Nanobody variants against Roseiconus lacunae thioredoxin

Target, thioredoxin from Roseiconus lacunae: MKEIGESDFQSVVLDSEGVVLVDFWATWCGPCQRQGPVIDELSTEMGKQFVFAKVDIDQHPNLAYEYGIEALPTLMVFKGGKAVEQLVGMHDADQLRKSLESAAAE

Starting nanobody (VHH): QVQLVESGGGLVQAGGSLRLSCGASGTTSIFDYMGWYRQASGKQRELVASILIDGGTNYADSVKGRFTISRDNAKNTVYLQMNSLKPEDTAVYYCKAARDLEDPATFYWGQGTQVTVSS

The site centred on the target's W28, C29, G30 and P31, the strand residues E70 to L72, and the stretch from V88 to M90. The binder's CDR3 covered most of this surface, Y33 in CDR1 lay against target W28, and the framework reached target E6, D58 and P61. Residues are numbered sequentially along each chain, without an antibody numbering scheme.

Every structure and every statement about binding here came from computational prediction, not measurement. Each variant carried one or more swaps in the binder and was compared with the working design, the best one up to that point.

The D103G/F107H variant showed reduced predicted binding. In CDR3, D103 had lain against target P31, G89 and M90 and hydrogen bonded to the M90 backbone, while F107 had filled a largely hydrophobic patch formed by target W28, I57 and I69 to L72. The variant could not be placed reliably on the target. Losing the aspartate or putting a more polar ring in the patch could each have been responsible.

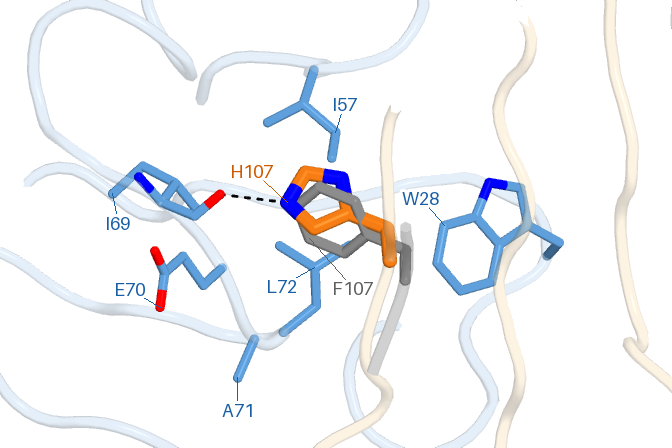
F107H among target W28, I57 and I69 to L72, with the old side chain gray, the new one orange and target residues blue. Here and below, any dashes link polar atoms that lie close in one sampled model; a bond that most other predictions lack is treated as absent in the text.

Under K96N/P104D, interaction with the target was predicted to be disfavoured. These CDR3 swaps removed the salt bridge from K96 to target D58 and put a charge where P104 had rested on target A71 and V88. Both were plausible costs, but no dependable model of the complex emerged, and their effects could not be separated.

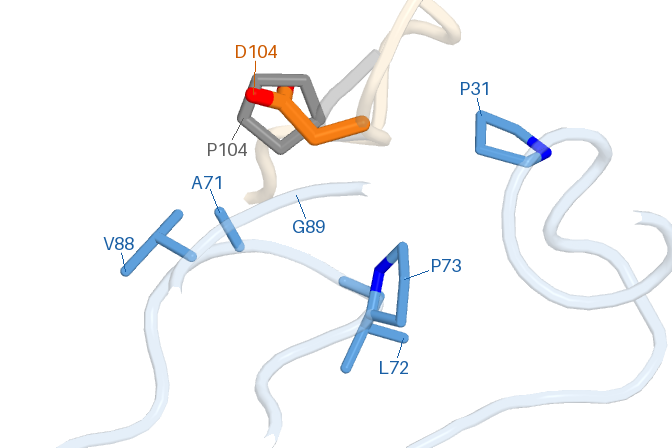
P104D with target P31, A71, L72, P73, V88 and G89.

When it came to T106E, predicted binding stayed about where it was. The CDR3 threonine had only grazed target E70, and the glutamate did little more against E70 and A71. This position appeared to contribute little, and the starting sequence remained the working design.

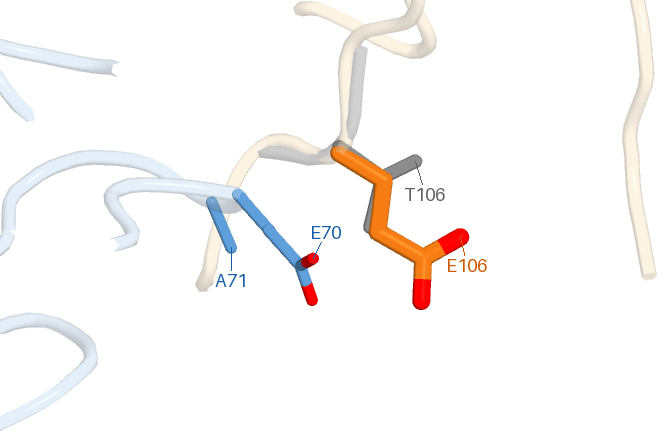
T106E beside target E70 and A71.

As a result of F107V, predicted affinity fell sharply, and the model no longer settled on a binding mode. This lone swap showed that the position mattered. Valine is hydrophobic, but it is short and branches next to the backbone, so it probably could not reach across the patch between target W28 and L72 as phenylalanine had.

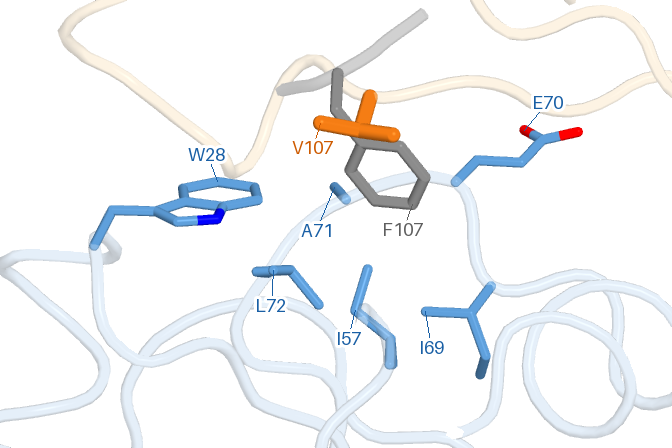
F107V with target W28, I57 and I69 to L72.

D100I, compared with the working design, was predicted to enhance affinity. Both residues at this CDR3 position lay against target W28 and made a backbone hydrogen bond with target G30. With the contacts unchanged, the likely gain was chemical: an aliphatic side chain suits a tryptophan ring better than a carboxylate, which is costly to strip of water. D100I was carried forward.

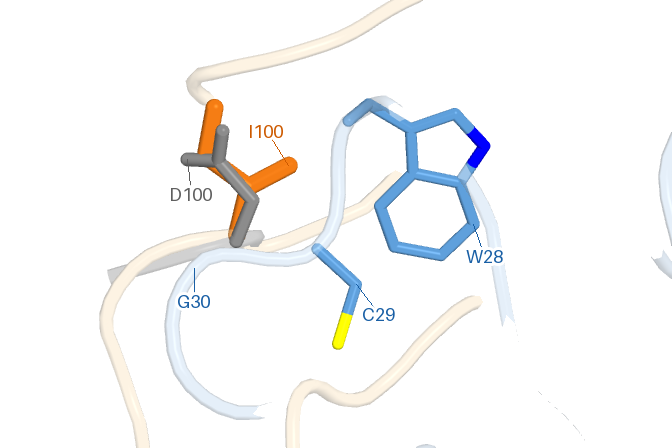
D100I beside target W28, C29 and G30.

For E102W, the prediction amounted to a neutral change. Glutamate and tryptophan alike only brushed target P31 from this CDR3 position. The large ring found no new surface to cover, and the swap was not kept.

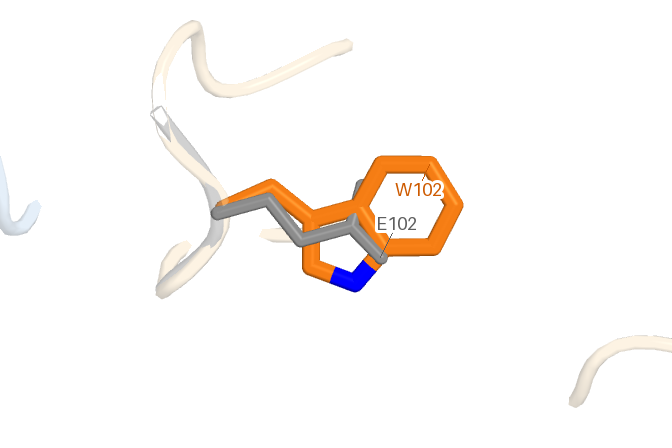
E102W, with no target residue near enough to be drawn.

The A98G variant showed weaker predicted binding. The methyl group of A98 in CDR3 had sat against target W28, whereas glycine made no lasting contact. Even this small piece of nonpolar packing seemed to count, although added loop flexibility may also have contributed.

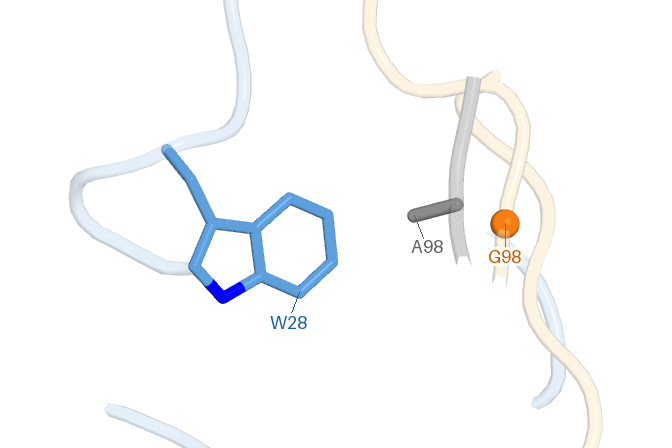
A98G next to target W28.

Under L101G/A105T/F107N, the modelled interaction was strongly disfavoured, and no trustworthy placement was found. Within CDR3, L101 had been marginal to target P31, A105 had touched target C29 and shared a backbone hydrogen bond with target L72, and F107 had occupied the hydrophobic patch. A small polar asparagine in that patch was a natural suspect given F107V, but the other swaps could not be cleared.

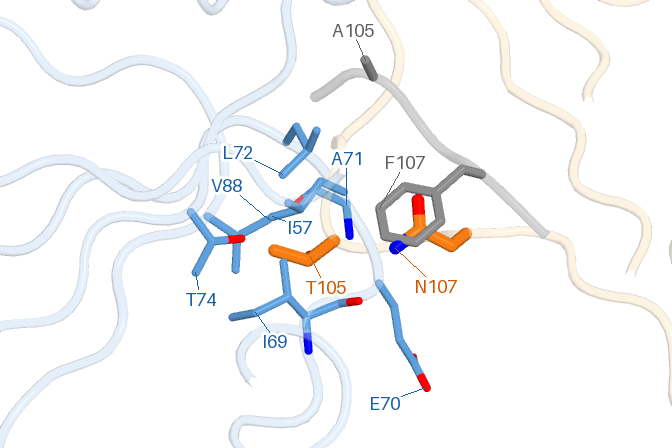
F107N and A105T laid onto the earlier design's pose, with target I57, I69 to L72, T74 and V88.

When it came to I100V/L101W/F107T, predicted binding got worse. V100 kept the contacts of isoleucine, and W101 settled against target G30 where leucine had only skimmed P31. T107 still touched target W28 and hydrogen bonded to the target's E70 backbone through both main chain and side chain, but it left the rest of the patch uncovered. The new bonds apparently did not make up for the lost packing, though no swap was isolated.

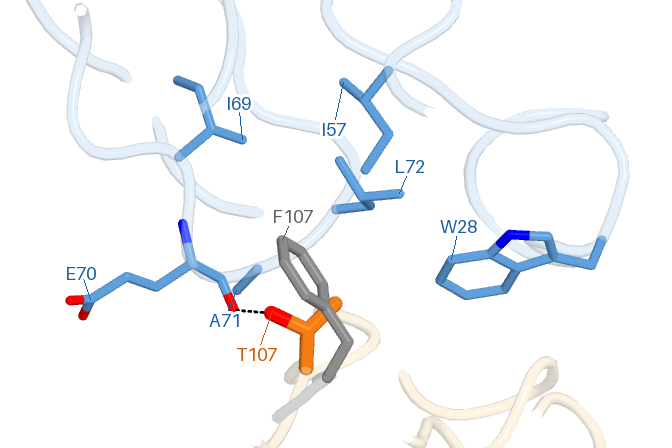
F107T with target W28, I57 and I69 to L72.

As a result of E102I/P104W, predicted affinity was gained. The backbone of I102 hydrogen bonded to target R34, where glutamate had merely grazed P31. W104 gave up the proline's packing against target A71 and V88 for light contact with P31, L72, P73 and G89. The surrounding contacts shifted too: binder A105 met target W28, I100 lost its bond to target G30, and D103 left target P31 and now held M90 through its backbone instead of its side chain. The benefit may have come from this resettling of CDR3, and both swaps entered the working design.

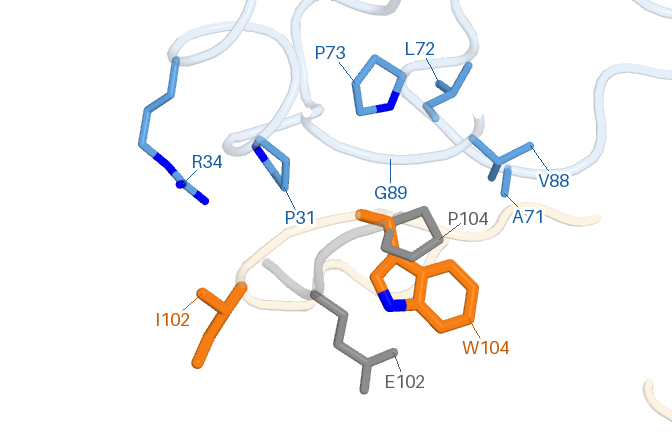
P104W and E102I with target P31, R34, A71, L72, P73, V88 and G89.

Y33F, set against the working design, was predicted to reduce affinity. Phenylalanine at this CDR1 position still lay against target W28, and binder F107 even picked up contact with target A71. The swap removed only a hydroxyl group, which therefore seemed useful, but the contacts did not reveal why.

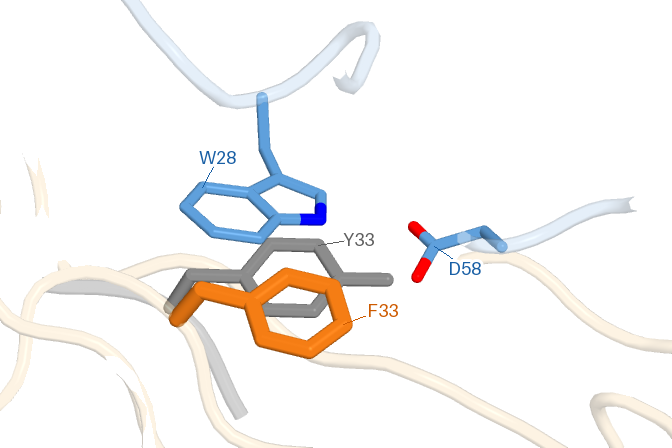
Y33F with target W28 and D58.

For Y33R, the prediction was a setback. Arginine also kept contact with target W28, but formed no salt bridge with the nearby target D58. Together with Y33F, this suggested that neither a bare ring nor a long polar side chain could stand in for tyrosine, which was retained.

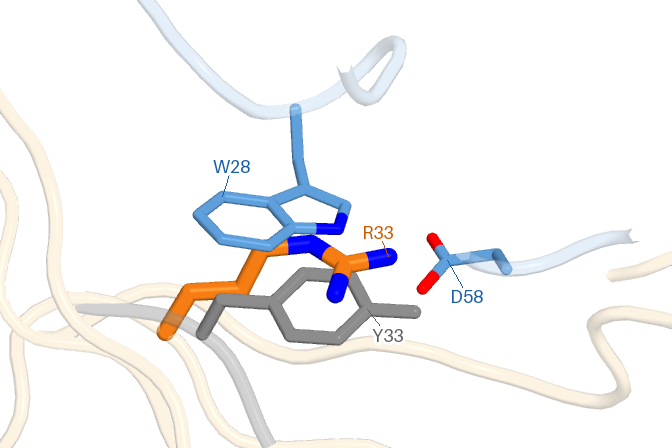
Y33R with target W28 and D58.

The F107L variant showed improved predicted binding. Leucine gave up target I57 but kept W28, I69, E70 and L72, and added a backbone hydrogen bond with E70. In the framework, Y37 shifted its packing from target D58 to P61, R45 left P61, and Q44 gained packing and a hydrogen bond at target N62. Binder A105 also came away from target W28. Leucine probably reached further into the patch than valine or threonine while letting the backbone approach the target strand. It joined the working design.

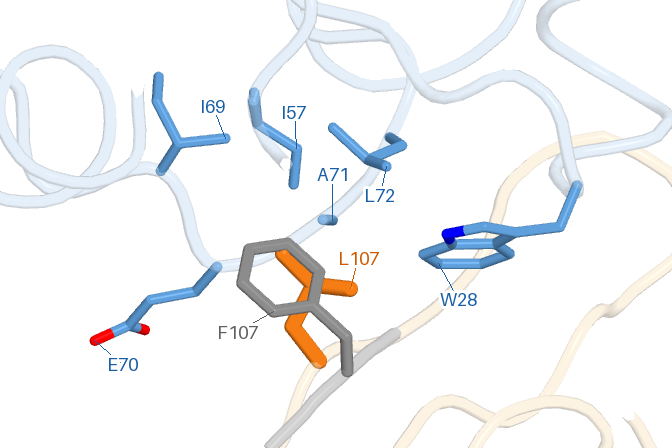
F107L among target W28, I57 and I69 to L72.

Under Y33P/A98L, the interaction was predicted to be heavily disfavoured, and the binder had no reliable position on the target. Both original residues had bordered target W28. Proline removed the tyrosine ring and constrained the backbone, while leucine may have been too large for the alanine's space. Either could have disrupted the site.

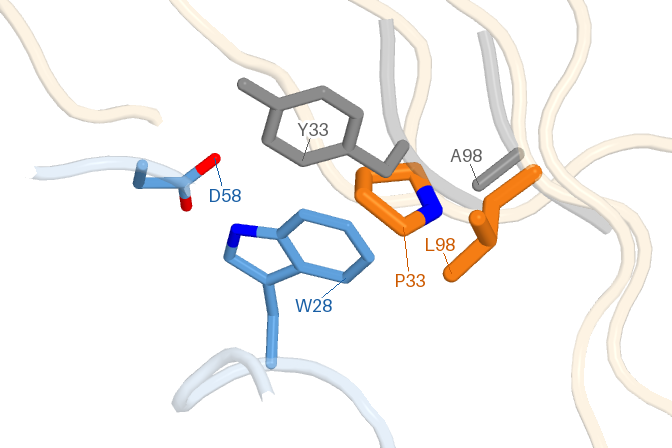
A98L and Y33P with target W28 and D58.

When it came to F31M/L101F/W104L, predicted binding got better. Binder position 31 in CDR1 had no persistent target contact before or after, and F101 brushed target P31 just as leucine had. L104 kept the tryptophan's light contacts with target P31, A71, L72, P73 and G89 and extended them to V88. Leucine may have fitted this shallow nonpolar surface more easily, but such small differences did not explain the gain or single out a swap. All three were carried forward.

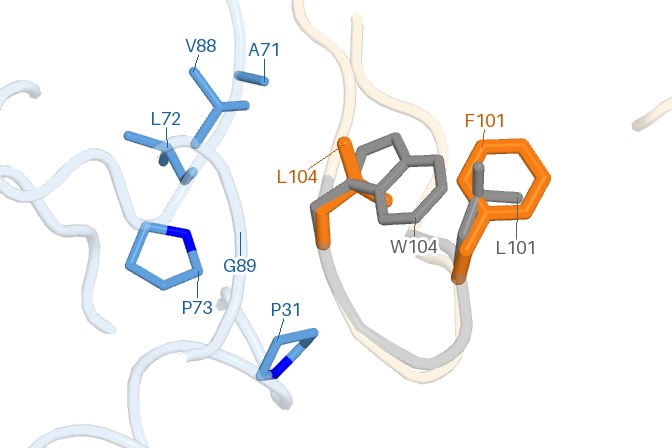
W104L and L101F with target P31, A71, L72, P73, V88 and G89.

As a result of I100Y/A105E, much of the predicted affinity was lost. I100 had touched both target W28 and P31, whereas tyrosine kept only P31. E105 preserved the backbone bond with target L72 but brought a charged side chain against target W28 and C29. Binder D103 gained a salt bridge with target R34, which was evidently not enough. Trading hydrophobic cover on W28 for a partly buried carboxylate was a plausible cause.

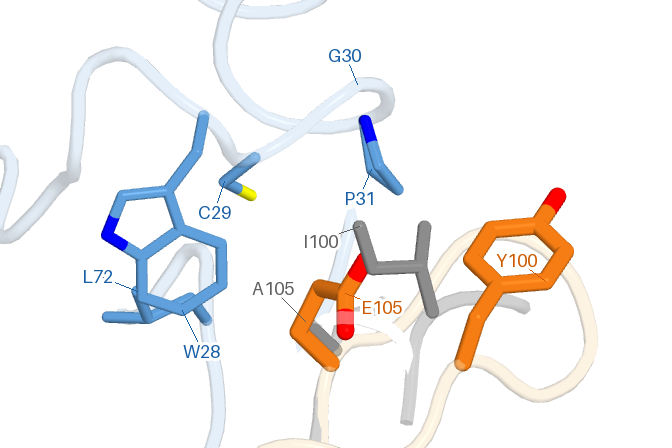
A105E and I100Y with target W28 to P31 and L72.

A98I/L107M, relative to the working design, was predicted to reduce affinity greatly. I98 still met target W28, as did binder A105 now, and M107 kept the leucine's contacts while adding target I57 and A71. However, binder Y33 lost W28, and Y37 lost both its hydrogen bond to target D58 and its packing against P61. The bulkier I98 may have pushed these residues away, although a part for methionine could not be excluded.

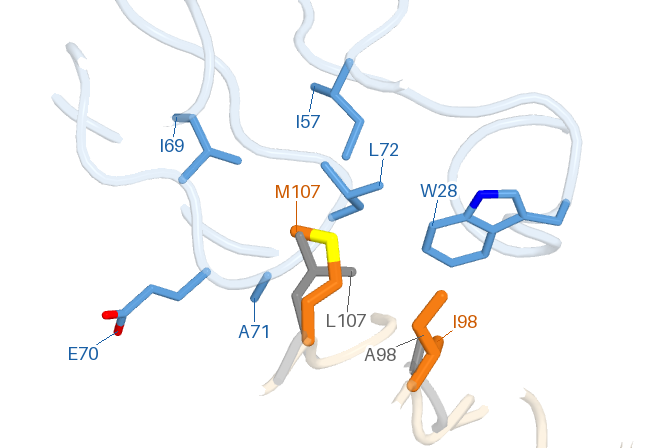
L107M and A98I with target W28, I57 and I69 to L72.

The best design overall was the working design left by F31M/L101F/W104L. It differed from the start by F31M/D100I/L101F/E102I/P104L/F107L, was predicted to bind far better, and had a confidently modelled interface.

Final nanobody: QVQLVESGGGLVQAGGSLRLSCGASGTTSIMDYMGWYRQASGKQRELVASILIDGGTNYADSVKGRFTISRDNAKNTVYLQMNSLKPEDTAVYYCKAARIFIDLATLYWGQGTQVTVSS

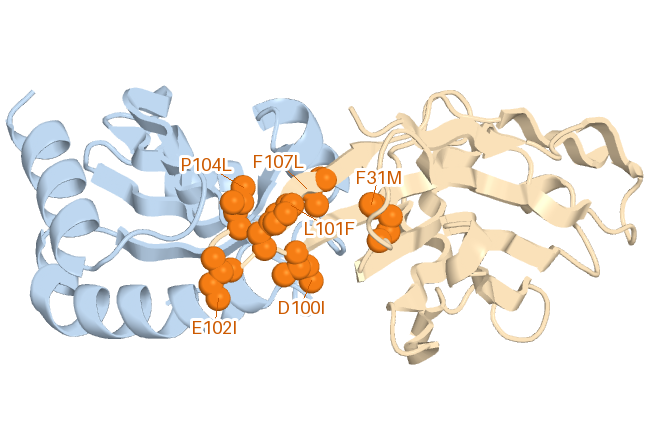
The final complex, with the target pale blue, the binder pale orange and side chains that differ from the start as orange spheres.

The predictions favoured a binder that enclosed target W28 with closely fitted, mostly nonpolar side chains, here Y33, L52, A98, I100 and L107. Position 33 did best as tyrosine, 98 as alanine and 100 as isoleucine. Position 107 needed a hydrophobic side chain with enough reach for target I69 and L72, and leucine served better than phenylalanine. Hydrophobic residues at 101, 102 and 104 accompanied gains but were never shown to help alone.

Around this core, the favoured design used backbone hydrogen bonds from binder I102, D103, A105 and L107 to target R34, M90, L72 and E70, respectively. Binder K96 and Y37 held target D58, and Q44 and R45 engaged the edge of the site at target E6 and N62.

The predictions argued against replacing Y33, putting glycine at 98, and using short or polar residues at 107. Less certainly, since these swaps came in combinations, they also disfavoured bulk at 98, a larger or charged residue at 105, an acid at 104, and loss of the K96 salt bridge.